User: The surface this binder covers is a patch of helices and loops, with hydrophobic side chains among charged ones, on the VapC9 PIN-like domain-containing protein from a Thermoprotei archaeon. How does the starting minibinder sit there?

Target sequence: MLICIYSLMDKKIILIDLSFLITAITNKIDINYWLRREYGKNYELVILRDSIEELENISKKNKSKIRKVFKLIEKFIETHCRIENYNSKYEPVDMKIIEYAKKHRCIVATNDKYLARILVSEKIPVIFINIKKRKIEFAYSD

Starting binder: QSEEERFQASAQLLDVIHDAQKRAKRVPFRAGGDPEVLERLKADAIAEVNAMVDQFLEENSNKSLRKIAKSAKKDVLKQIRKAQ

Reply: It uses helices 1 and 3. From helix 1, Phe7 lies against the target's Tyr90, Met95, Ile98 and Glu99, while Leu13 and Leu14 meet target Ile118. From helix 3, Ile68, Ser71, Ala72 and Asp75 cover the target's Lys113, Tyr114, Arg117 and Ile118. Every structure and outcome here comes from computation, not from measurement.

User: What does p.Arg26Asp do to the binder?

Reply: Predicted binding is about the same. This helix 1 position makes no lasting contact with the target as either arginine or aspartate, which probably explains why reversing its charge is tolerated. The starting sequence remains the working design.

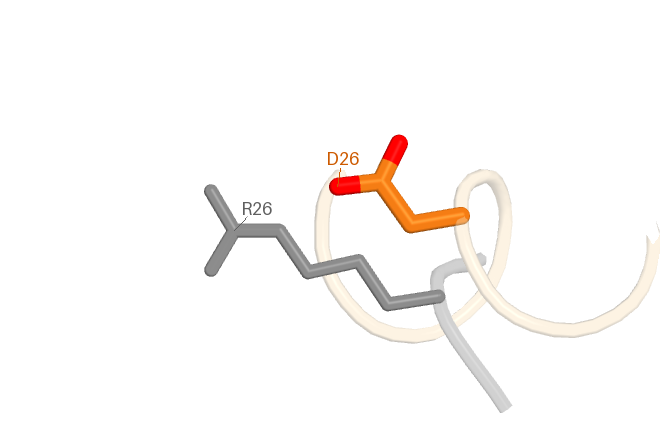
The binder's p.Arg26Asp, with the old side chain gray and the new one orange; target residues, blue in these close-ups, are too distant to appear here. In every panel, a dashed line is a polar contact in that particular model; some don't hold up in repeat predictions, and the text doesn't count them.

User: And p.Glu4Asp, near the start of that helix?

Reply: Predicted affinity is essentially unchanged, so Glu4 stays. Glutamate forms a salt bridge with target Lys89 and a hydrogen bond to target Tyr90, whereas aspartate, one carbon shorter, hardly reaches either. Those links seem dispensable in this setting.

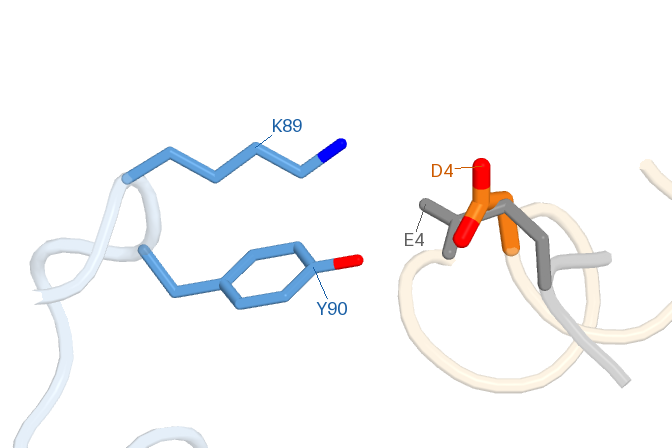
The change p.Glu4Asp beside target Lys89 and Tyr90.

User: How does p.Gln8Pro fare?

Reply: It brings a large predicted loss. Proline rests against target Tyr90, which glutamine only grazes, but binder Glu4 loses its links to target Lys89 and Tyr90. Since the previous mutant tolerates losing those, a likelier cause is that proline, lacking a backbone amide hydrogen, disturbs helix 1.

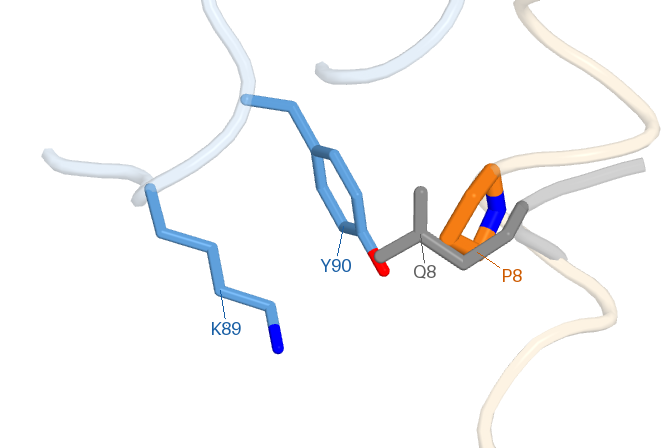
Target Lys89 and Tyr90 near p.Gln8Pro.

User: What about p.Leu65Phe, on helix 3?

Reply: Predicted binding holds level, and the change is not kept. Leucine skims target Ile118, and phenylalanine also brushes target Ser121 and Glu122. The larger ring apparently finds no snug place among them.

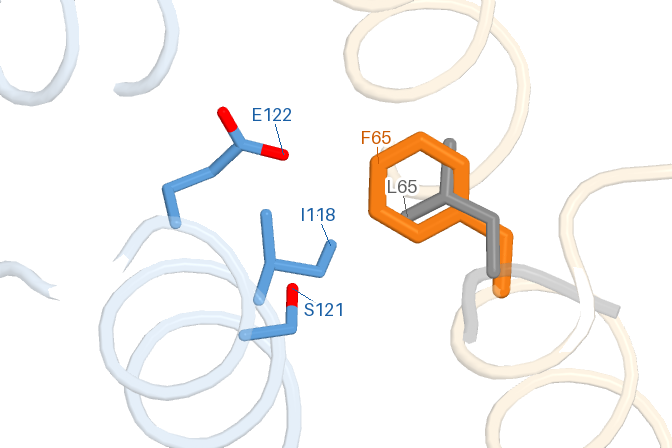
The change p.Leu65Phe with target Ile118, Ser121 and Glu122.

User: What happens with p.Ser71Tyr?

Reply: This mutant is a comparable predicted binder, so Ser71 remains. On helix 3, a hydrogen bond to target Arg117 gives way to ring packing against target Lys113, Tyr114 and Arg117. Meanwhile, binder Leu14 leaves target Leu115, and binder His18 loses its hydrogen bond to target Asp112. The gains and losses may cancel.

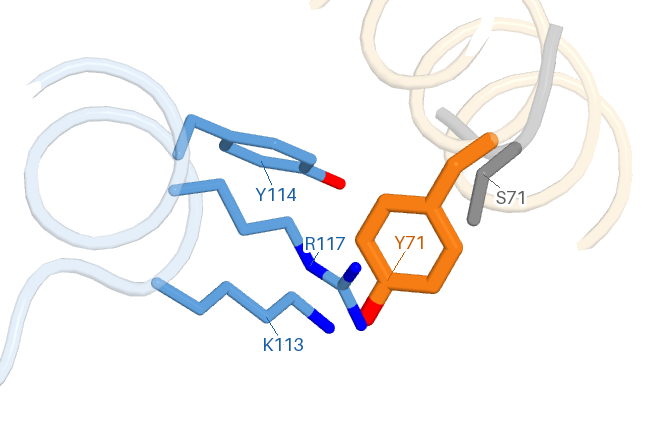
Target Lys113, Tyr114 and Arg117 around p.Ser71Tyr.

User: And p.Ile17Leu, back on helix 1?

Reply: It is predicted to boost binding, and this mutant becomes the working design. Both isomers lie against target Tyr114, but with leucine present, binder Leu14 also meets that ring and binder Gln21 hydrogen-bonds to the tyrosine. Binder Asp75 trades target Lys113 and Tyr114 for a salt bridge with target Arg117, which loses its hydrogen bond to binder Ser71. Leucine branches farther from the backbone, which may suit both the helix and the fit around the tyrosine.

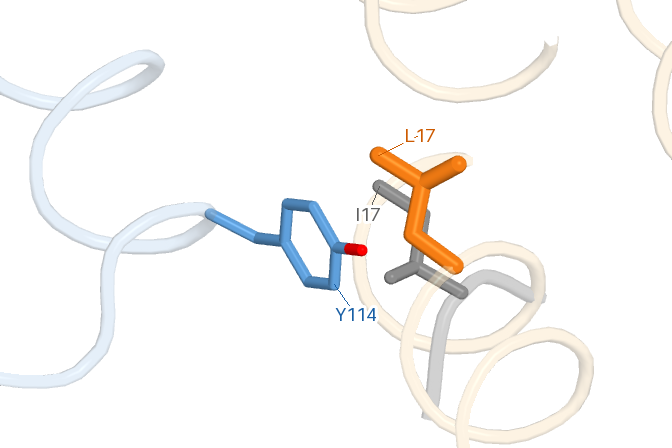
The change p.Ile17Leu against target Tyr114.

User: What follows from p.Asp75Pro?

Reply: Predicted binding is weaker than for the working design. The salt bridge to target Arg117 disappears, and proline finds no steady partner. Losing the charge and straining helix 3 could both contribute.

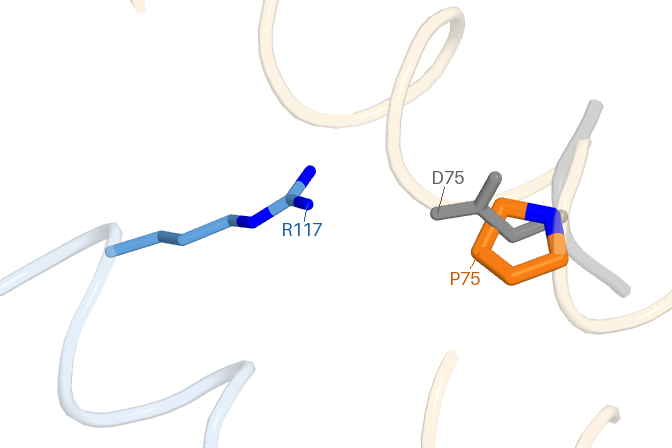
Target Arg117 beside p.Asp75Pro.

User: How does p.Leu14Met compare?

Reply: Predicted affinity is much lower. From helix 1, leucine contacts target Asp94, Tyr114, Leu115 and Ile118; methionine exchanges Tyr114 for target Met95 and retains the rest. Its longer, flexible chain may fit less well, although that modest exchange does not explain so large a drop.

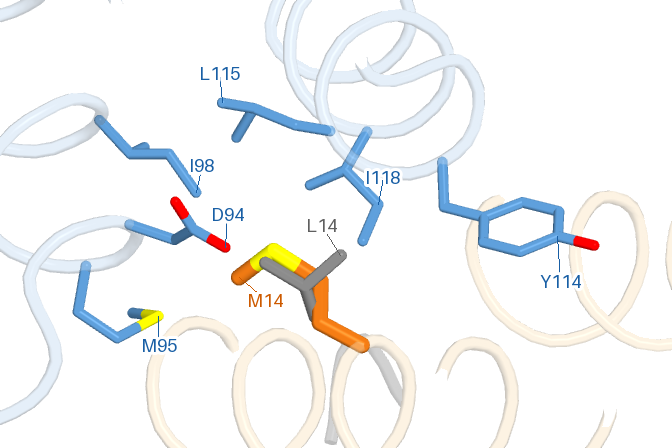
The change p.Leu14Met among target Asp94, Met95, Ile98, Tyr114, Leu115 and Ile118.

User: What does p.Gln21Leu give?

Reply: A poorer predicted binder. Glutamine on helix 1 rests against target Tyr114 and hydrogen-bonds to it, a bond that leucine's side chain cannot make. The binder adopts a different pose, with Leu21 against target Ile58, suggesting that the polar contact helps orient this working design.

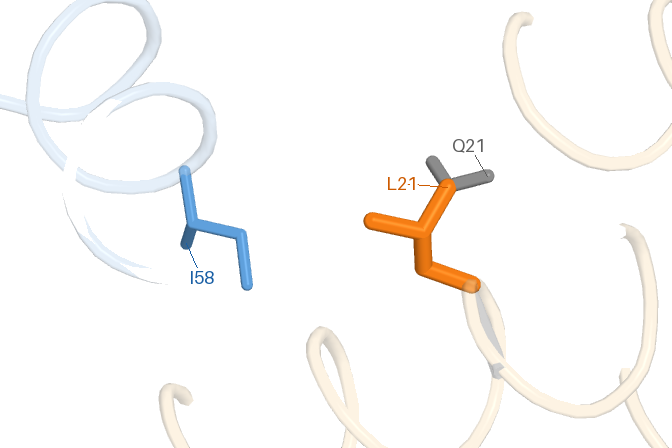
The change p.Gln21Leu near target Ile58, with the old binder superimposed on the new pose.

User: And p.Leu17Val?

Reply: It is predicted to diminish binding, so Leu17 stays. Valine still touches target Tyr114, but the links from binder Gln21 to that tyrosine by hydrogen bond and from binder Asp75 to target Arg117 are lost. The contacts resemble those seen with isoleucine. Both residues branch at the beta carbon, a shape that seems less suitable here.

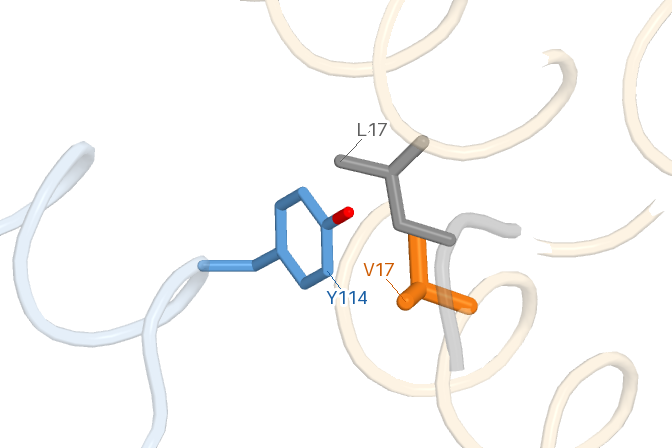
Target Tyr114 next to p.Leu17Val.

User: What is the result of p.Ala11Met?

Reply: Predicted binding is stronger, and Met11 joins Leu17 in the working design. Alanine on helix 1 reaches only target Met95, while methionine spans target Tyr90, Met95 and Ile98, plausibly filling hydrophobic space left open before. The pose shifts, and binder Ser10 and Phe7 gain hydrogen bonds to target Glu122, the latter involving backbone. Some contacts are given up, including the salt bridge from binder Glu4 to target Lys89.

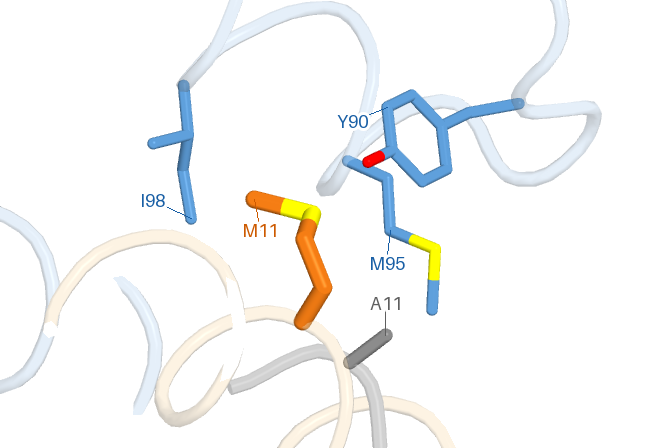
The change p.Ala11Met with target Tyr90, Met95 and Ile98.

User: How about p.Phe7Tyr, one helical turn away?

Reply: That is a predicted loss. Phenylalanine lies against target Tyr90, Ile98, Glu99 and Lys102. Tyrosine keeps Ile98 and Lys102 and leans on target Glu122, but without the backbone hydrogen bond. Binder Glu3 also loses its salt bridge to target Lys102. The added hydroxyl may be hard to accommodate.

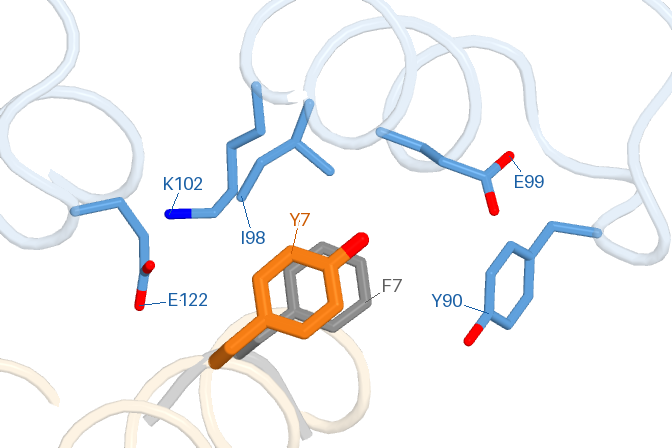
Target Tyr90, Ile98, Glu99, Lys102 and Glu122 around p.Phe7Tyr.

User: What does p.Arg6Tyr do next door?

Reply: Predicted affinity is lower. Despite lying near the positive target Lys102, arginine forms a salt bridge with target Glu122 and a hydrogen bond to the backbone of target Ser121. Tyrosine touches and hydrogen-bonds to Glu122, but the pose shifts. A neutral ring seems an incomplete substitute for arginine's charged tip.

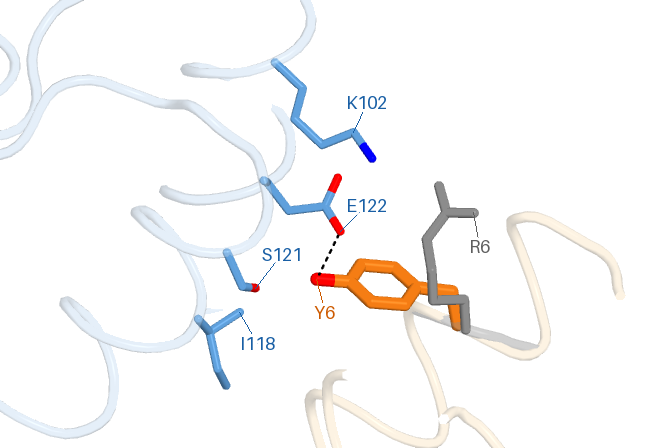
The change p.Arg6Tyr near target Lys102, Ile118, Ser121 and Glu122, with the old binder superimposed on the new pose.

User: And p.Arg6Lys?

Reply: This mutant is a far poorer predicted binder. Lysine keeps the charge yet only grazes target Glu122, with no salt bridge and no bond to target Ser121. Binder Phe7 loses its hydrogen bond to Glu122 as well. Arginine's reach and its broad guanidinium group appear to matter beyond charge alone.

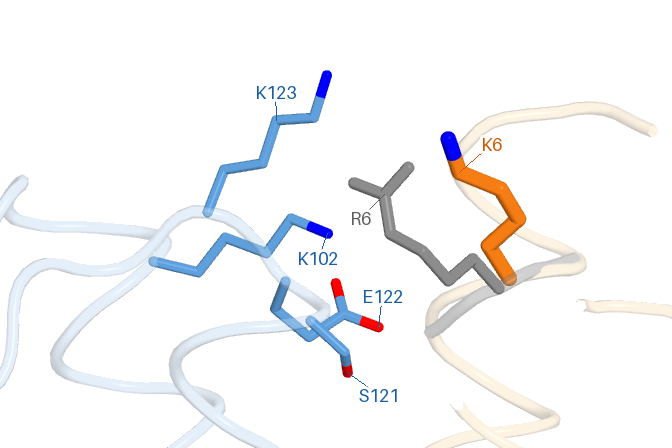
Target Lys102, Ser121, Glu122 and Lys123 around p.Arg6Lys.

User: Where does p.Asp75Val land?

Reply: Predicted binding is much weaker. In the current working design, Asp75 pairs with target Lys113 and both touches and hydrogen-bonds to target Tyr114. Valine merely brushes the tyrosine. Together with the proline result, this suggests that the carboxylate is valuable, though neither replacement favors a helix.

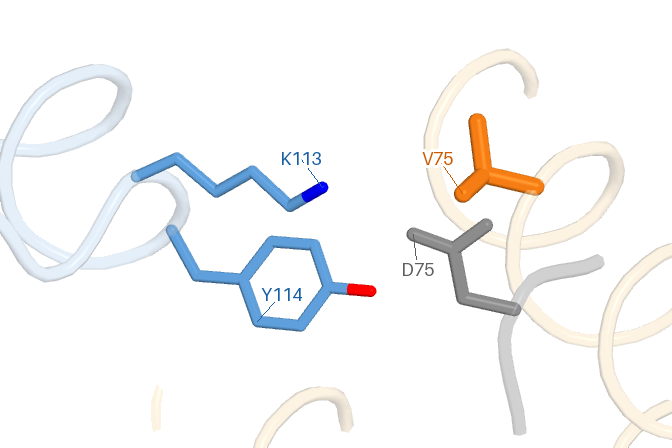
The change p.Asp75Val beside target Lys113 and Tyr114.

User: What about p.Lys67Gln?

Reply: There is no appreciable predicted gain or loss, and Lys67 stays. This helix 3 lysine has only glancing contact with target Arg117 and Asp142, and glutamine only with Arg117, so little seems to depend on its charge.

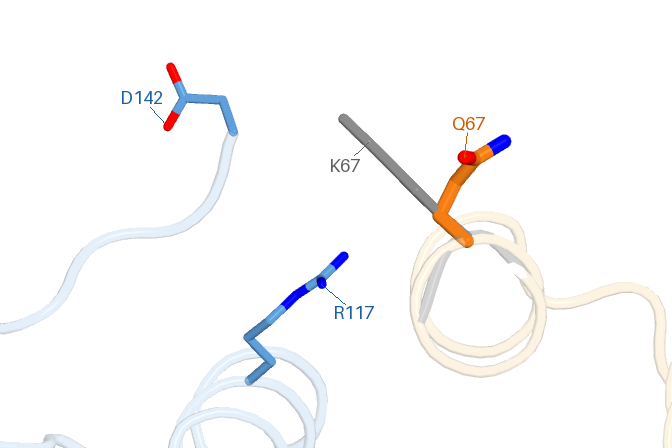
Target Arg117 and Asp142 near p.Lys67Gln.

User: How does p.Leu65Gln turn out?

Reply: It is predicted to diminish binding sharply. Leucine now just skims target Ser121 and glutamine has no stable target contact, so direct contacts explain little. The pose shifts, and binder Phe7 loses its links to target Lys102 and Glu122. Given that phenylalanine is tolerated in the starting design, a hydrophobic residue here may support the binder's own helix packing.

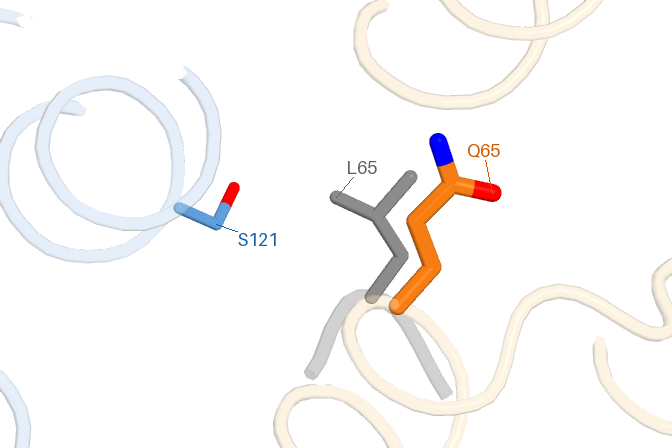
The change p.Leu65Gln near target Ser121.

User: And p.Leu14Ala?

Reply: Predicted affinity hardly moves, and Leu14 is retained. Leucine sits against target Asp94, Met95 and Ile118, while alanine scarcely reaches the surface, and binder Phe7 loses packing too. The contacts do not explain this tolerance. The position may accept a small residue more readily than a long one, although the methionine result comes from an earlier working design.

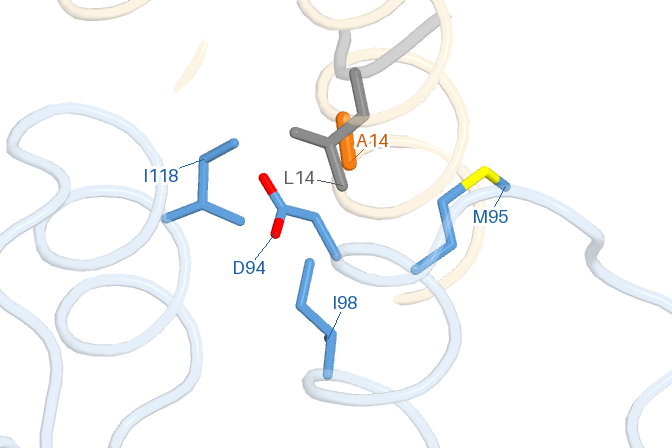
Target Asp94, Met95, Ile98 and Ile118 around p.Leu14Ala.

User: What comes of p.Ala72Leu?

Reply: Predicted binding is similar, so the change is not adopted. Both residues meet target Tyr114 from helix 3, and the mutant adds a backbone hydrogen bond to it. Binder Glu3 loses its salt bridge with target Lys102, possibly offsetting any benefit.

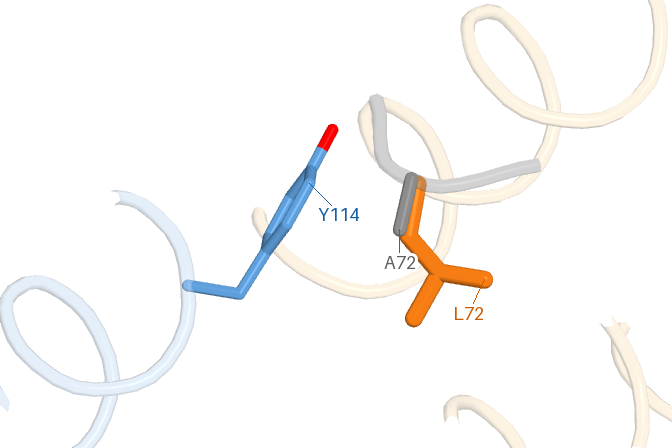
The change p.Ala72Leu against target Tyr114.

User: Which design is best overall?

Reply: The one carrying p.Ala11Met + p.Ile17Leu. Its predicted binding is far stronger than that of the starting design, and its interface is modelled with confidence.

Final binder: QSEEERFQASMQLLDVLHDAQKRAKRVPFRAGGDPEVLERLKADAIAEVNAMVDQFLEENSNKSLRKIAKSAKKDVLKQIRKAQ

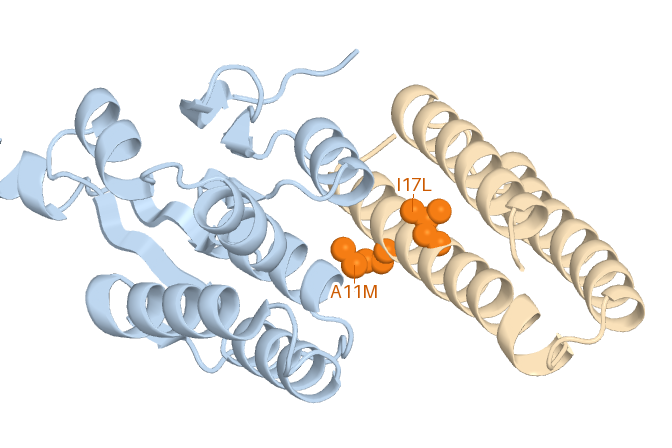
The whole final complex, with the target pale blue, the binder pale orange and the side chains from p.Ala11Met + p.Ile17Leu as orange spheres.

User: What does this target want from a binder?

Reply: The predictions favor well-fitted hydrophobic side chains in two areas. Binder Phe7 and Met11 cover the patch formed by target Tyr90, Met95 and Ile98, with a plain aromatic ring preferred at 7 and a long nonpolar chain at 11. Binder Leu17, Ile68 and Ala72 gather around target Tyr114, with leucine preferred over beta-branched residues at 17.

At the edges, they favor specific polar partners: binder Arg6 for target Ser121 and Glu122, and binder Asp75 for target Lys113 and Tyr114. They also support keeping glutamine at binder position 21 and a hydrophobic residue at 65. Binder positions 4, 26, 67, 71 and 72 accept the changes tried, without a predicted gain.

In the binder, the predictions argue against proline at helical positions 8 and 75, valine at 75, methionine at 14, tyrosine at 6 or 7, and treating lysine as a stand-in for Arg6.